Client: My target is a pyridoxamine 5'-phosphate oxidase family protein from Actinomycetota, with this sequence: MSIAVELSDLPDTLAPYPWGYLVTVGPDLRAHVLAVPTRFLGGTFLFEAGRSTRANAAARPEVTLVFPPIEPHGYSLLVDGSAVVHDAHIEVRPSTAVLHRPAITASE

The starting binder is a nanobody: QLQLVESGGGLVQAGGSLRLSCTASGSTYDMGWFRQGPGKEREFVAVIHGDGGTTYYVDSVKGRFTISRDNAKNTLYLQMNSLKSEDTAVYYCAATISFRDGKSYWGKGTRVTVSS

How does it sit on the target?

Consultant: The structures and binding outcomes here are all computed predictions, not measurements. Numbering runs sequentially along each chain, without an antibody scheme.

The nanobody lies mainly across the target's strands. Binder F34, V47 and A94 gather around target L41, while binder F44, V47 and Y56 cover target L46. Binder H49 and D51 meet target R39, and binder V58, D59 and K62 lie along target H86 and D87. Binder S104 and W106 touch the target loop at G42. Each trial makes replacements in the binder and is compared with the baseline, the best design so far.

Client: The first trial is D51T+Y56V. D51 forms a salt bridge with target R39, and Y56 rests against target L46, E48 and H89. Does the pair make the binder stick better?

Consultant: No, predicted binding stays roughly where it was. T51 hydrogen-bonds to target R39, and the smaller V56 reaches only target H89. Neither the charge nor the ring seems essential here, and the start remains the baseline.

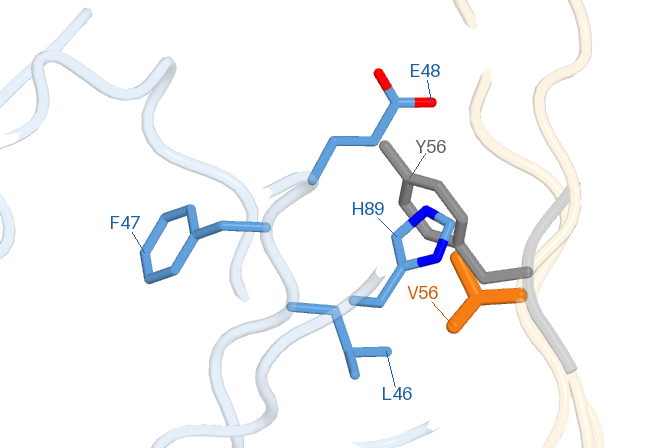
Y56V beside target L46, F47, E48 and H89, with the old side chain gray, the new one orange and target residues blue. The close-ups each come from a single predicted structure, whose polar contacts are dashed; the text follows the consensus of the predictions, so the two can differ.

Client: A94 touches target L41. What does A94E mean for target engagement?

Consultant: Far weaker engagement is predicted. The variant has no reliable modelled pose, so its contacts are unknown. A larger, charged side chain beside a leucine plausibly pays to shed water without gaining a polar partner.

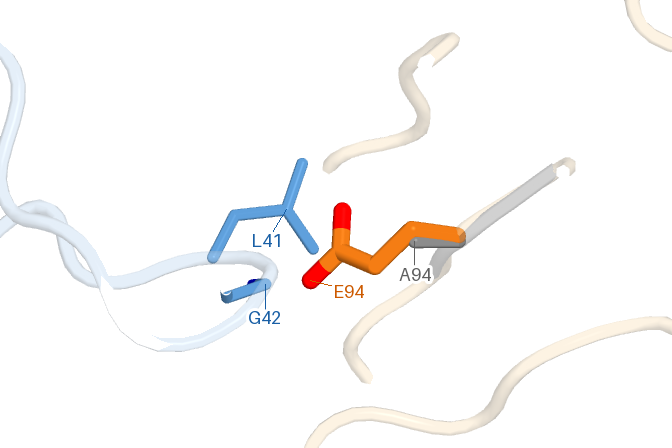
A94E laid onto the earlier design's pose, near target L41 and G42.

Client: T54 only grazes target E48. Tighter or looser binding after T54Y?

Consultant: Looser, by prediction. The tyrosine settles against target E48, and binder D30 gains a salt bridge with target R39. These added contacts do not explain the decline.

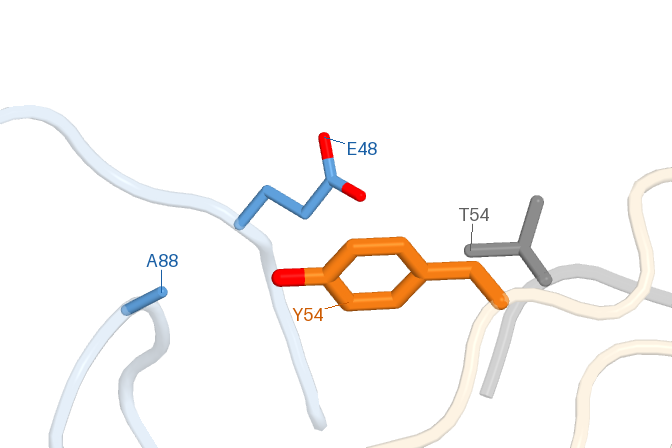
T54Y with target E48 and A88.

Client: Y29 has a marginal contact with target R39. What affinity change is expected for Y29W?

Consultant: None to speak of is expected. W29 finds no lasting contact, which suggests a peripheral position. Binder Y56 gains hydrogen bonds to target R39 and the backbone of target E48, without evident benefit.

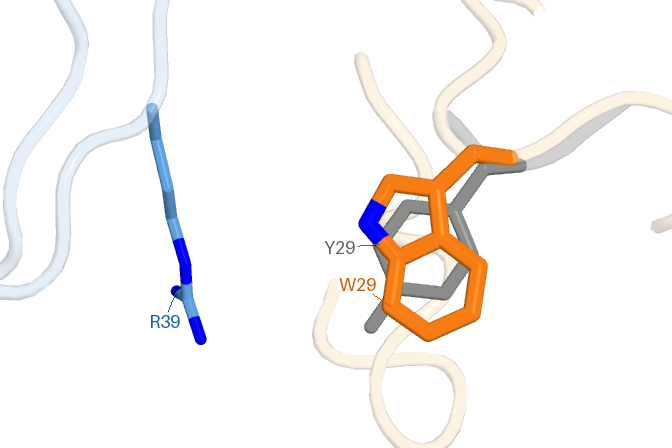
Y29W with target R39.

Client: D30 brushes target R39 and L41, and S104 hydrogen-bonds to the backbone of target G42. Is the binder improved by D30P+S104R?

Consultant: It appears not; predicted binding is far worse, and no dependable pose emerges. Proline may distort the backbone, or arginine may crowd the target loop, but this trial cannot separate the two.

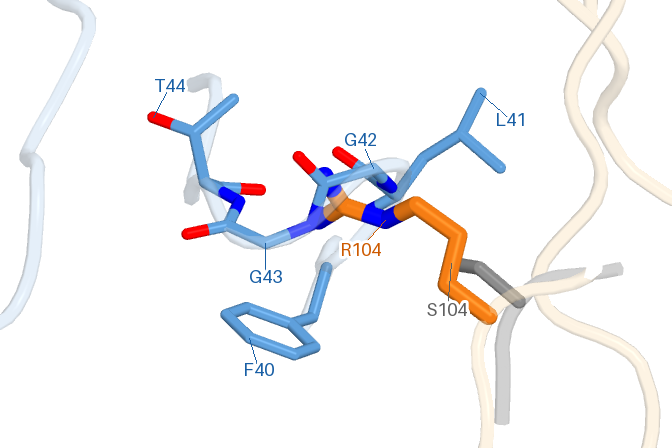
S104R laid onto the earlier design's pose, beside target F40 through T44.

Client: H49 lies against target R39. What is H49F likely to do to binding?

Consultant: It is predicted to enhance it. F49 keeps target R39 and also reaches target L46. Elsewhere, binder D30 meets target L41 as binder A94 leaves it, and target R39 gains a contact from binder T54 and a hydrogen bond from binder Y56. A nonpolar ring probably suits the space between a leucine and the arginine's hydrocarbon stem better than polar histidine does. H49F joins the baseline.

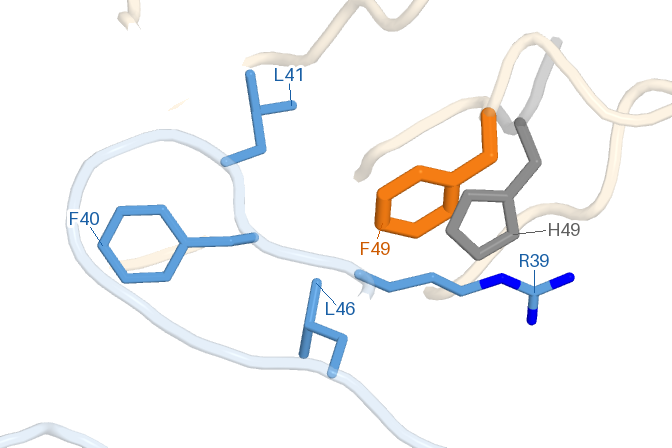
H49F among target R39, F40, L41 and L46.

Client: F99 touches target P18 in the starting design but has no stable contact in this baseline. Does F99P make the binder stick better?

Consultant: Yes, modelled binding improves. P99 makes no stable contact either, though binder A94 returns to target L41. Proline restricts the backbone, so it may help indirectly by holding the loop in a useful shape. F99P is carried forward with H49F.

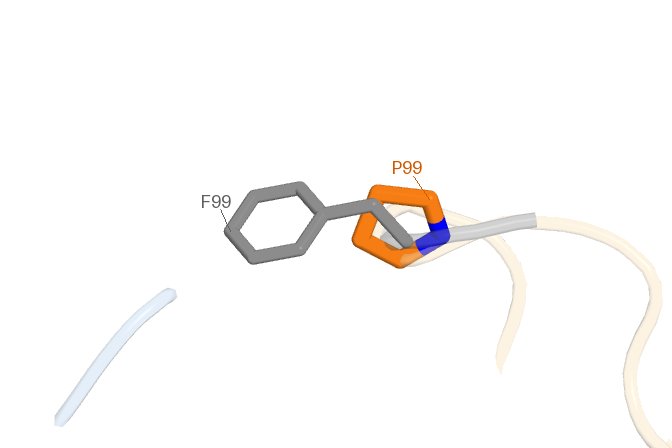
F99P, with no target residue close enough to draw.

Client: D51 still has its salt bridge to target R39. What follows for engagement from D51S?

Consultant: Probably weaker engagement, the prediction says. S51 hardly reaches target R39, binder T54 loses that arginine, and binder F44 leaves target H86. New contacts, binder F34 with target T44 and binder V58 with target H86, apparently do not compensate. Since threonine is tolerated in the first trial, the lost charge alone is an unlikely explanation.

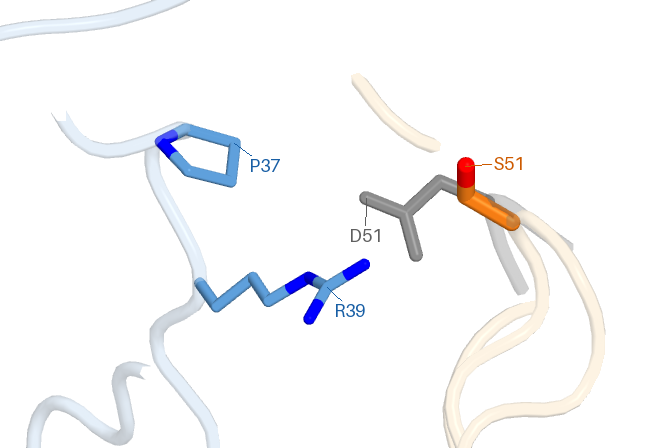
D51S with target P37 and R39.

Client: Y56 now hydrogen-bonds to target R39 and spans target L46, F47, E48 and H89. Tighter or looser with Y56V alone?

Consultant: Neither, really, as computed. V56 retains only target H89. Binder V58 takes over from D59 at target H86, and binder D30 and T54 lose target L41 and R39, respectively. The tyrosine's broad contact seems to contribute less than its size suggests, although the baseline keeps it.

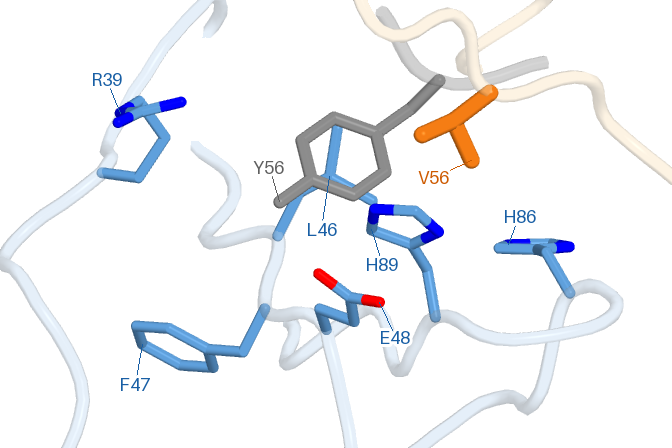
Y56V with target R39, L46, F47, E48, H86 and H89.

Client: F49 nestles among target R39, L41 and L46. What is the expected affinity change for F49Y?

Consultant: A predicted decrease. Y49 keeps the arginine but loses both leucines, and binder D30 also leaves target L41. The hydroxyl probably fits poorly in this greasy spot, consistent with phenylalanine also outperforming histidine.

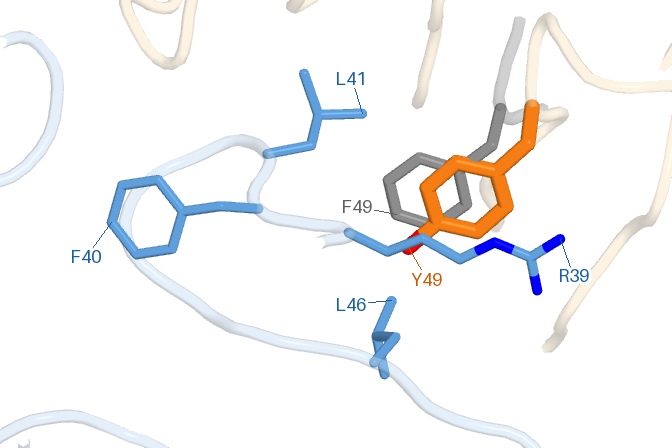
F49Y among target R39, F40, L41 and L46.

Client: D30 leans on target L41. Is the binder improved by D30Y?

Consultant: It appears not; computed binding worsens greatly. Y30 lies against target R39 and hydrogen-bonds to it, but that arginine loses its contacts with binder D51 and T54, and binder F49 loses target L46. The bulky ring seems to win its own contact by disturbing its neighbours.

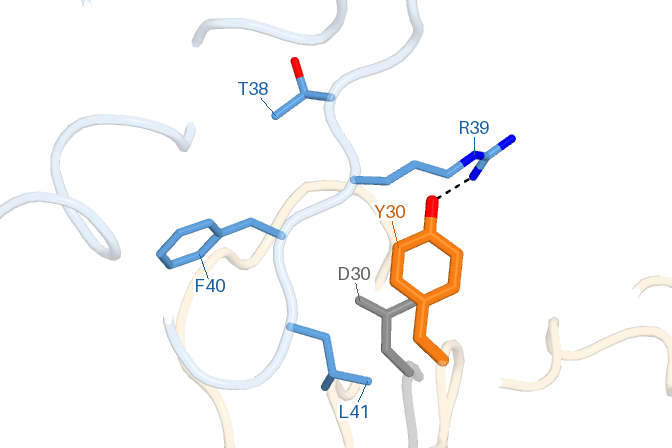
D30Y beside target T38, R39, F40 and L41.

Client: G102 makes a backbone-to-backbone hydrogen bond with target P11, and S104 bonds to the backbone of target G42. What is G102Y+S104A likely to do?

Consultant: Enhanced binding is predicted. Y102 fits against target P11, L14 and A15 on a helix, together with target T38 and F40, while A104 only skims target L41 and G42. Binder V58 gains target H86, and binder D101 no longer sits near the like charge of target D12. The ring's coverage of a largely nonpolar patch is a plausible reason, but neither replacement is tested alone. Both enter the baseline.

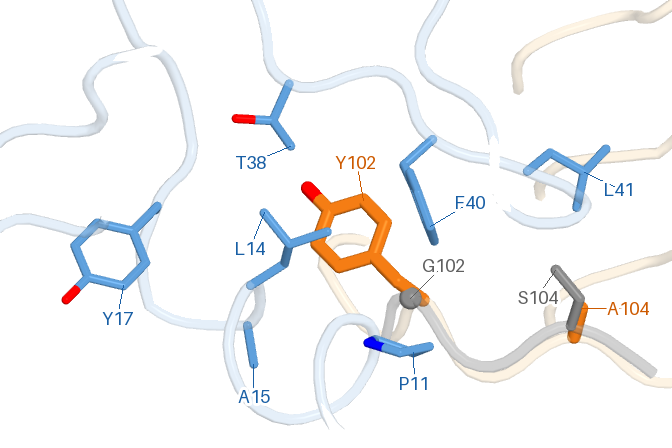
G102Y+S104A with target P11, L14, A15, T38, F40 and L41.

Client: G32 is just within reach of target L41, and F49 now contacts target R39, F40 and L46. Does G32L+F49W make the binder stick better?

Consultant: No, it makes predicted binding far worse. L32 meets target L41, and W49 touches target R39, L41 and L46. However, binder F34 and V47 lose target L41, and binder T54 loses its hydrogen bond to target R39. The extra bulk may displace a well-fitted cluster, though either replacement could be responsible.

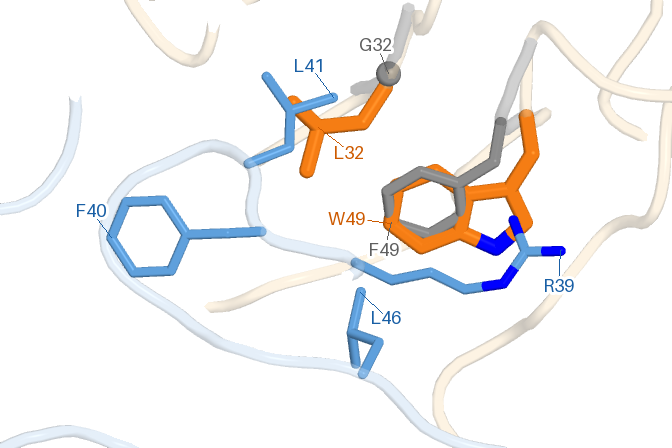
G32L+F49W among target R39, F40, L41 and L46.

Client: Returning to D51 and its salt bridge with target R39, what is the consequence of D51I for engagement?

Consultant: Probably no change in modelled engagement, so D51 stays. I51 has no persistent target contact, which suggests the bridge is dispensable. Isoleucine and threonine both branch near the backbone, unlike serine, and might preserve the local shape, but the contacts do not settle this.

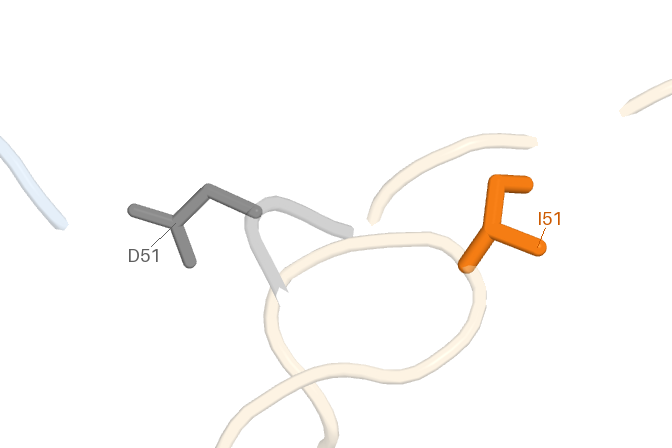
D51I with the old binder laid onto the new pose and no target residue close enough to draw.

Client: R100 lightly touches target A15 and P18, while Y102 covers target P11, L14, A15, T38 and F40. Tighter or looser after R100A+Y102T?

Consultant: Much looser, in the prediction. A100 just grazes target A15, and T102 offers only a hydrogen bond to the backbone of target P11. Losing the ring's nonpolar contact is the likeliest cause, in line with the comparison against glycine, but R100A may contribute.

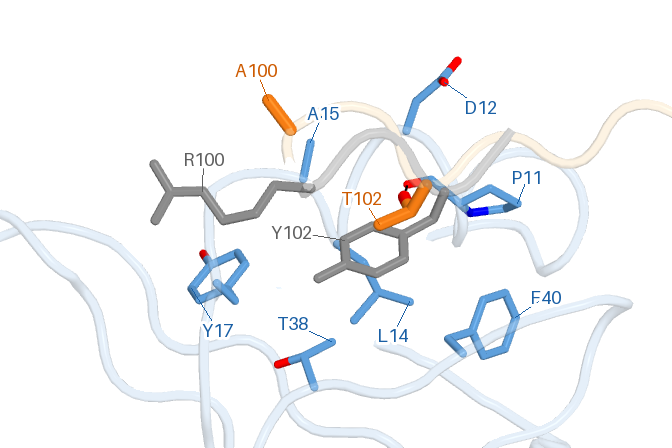
R100A+Y102T with target P11, L14, A15, T38 and F40.

Client: G32 scarcely meets target L41, and Y56 hydrogen-bonds to target R39 while covering target L46, F47, E48 and H89. What affinity change is expected for G32N+Y56W?

Consultant: A large predicted decrease. W56 covers the same surface without the hydrogen bond, and N32 presses against target L41. Binder F34 and V47 again lose that leucine, binder T54 loses its bond to target R39, and binder D59 approaches the like charge of target D87. The resemblance to G32L+F49W suggests crowding at position 32, although neither trial isolates it.

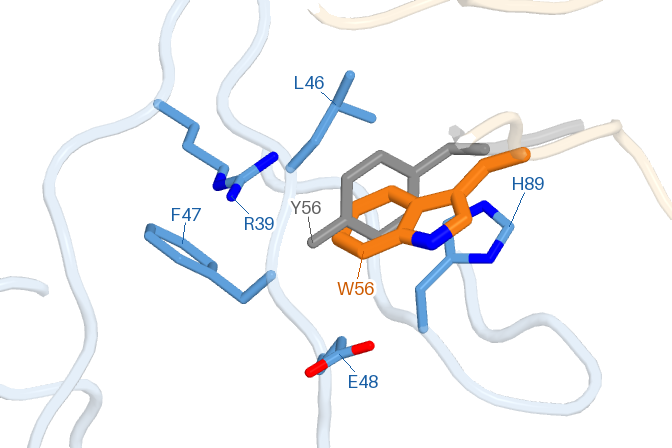
Y56W with target R39, L46, F47, E48 and H89.

Client: Which design comes out best overall?

Consultant: The one carrying H49F+F99P+G102Y+S104A. It is predicted to bind far better than the start, with a confidently modelled interface. Its sequence is: QLQLVESGGGLVQAGGSLRLSCTASGSTYDMGWFRQGPGKEREFVAVIFGDGGTTYYVDSVKGRFTISRDNAKNTLYLQMNSLKSEDTAVYYCAATISPRDYKAYWGKGTRVTVSS

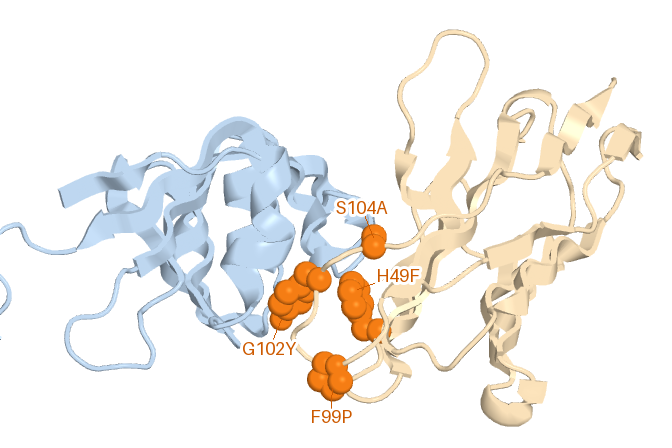
The whole final complex, with the target pale blue, the binder pale orange and side chains that differ from the start as orange spheres.

Client: What does this target want from a binder?

Consultant: The predictions favor well-fitted nonpolar contact in two places. Around target L41 and L46, binder F34, F44, V47, F49 and A94 carry the interface, with phenylalanine preferred to histidine or tyrosine at 49. Between the target's P11 to A15 stretch and F40, they favor tyrosine at binder 102, accompanied by a small alanine at 104. Proline at binder 99 is favored even without steady target contact.

Polar contacts complete the interface: binder D51, T54 and Y56 engage target R39, and binder D59 and K62 engage target D87. Some of these look negotiable, since binder 56 accepts valine and 51 accepts isoleucine, though not serine.

In the binder, the predictions argue against glutamate at 94 and tyrosine at 30 or 54. From paired replacements, and so less certainly, they favor keeping glycine at 32 and the ring at 102, and avoiding D30P+S104R. Added bulk fares especially poorly when it displaces existing contacts around target R39 and L41.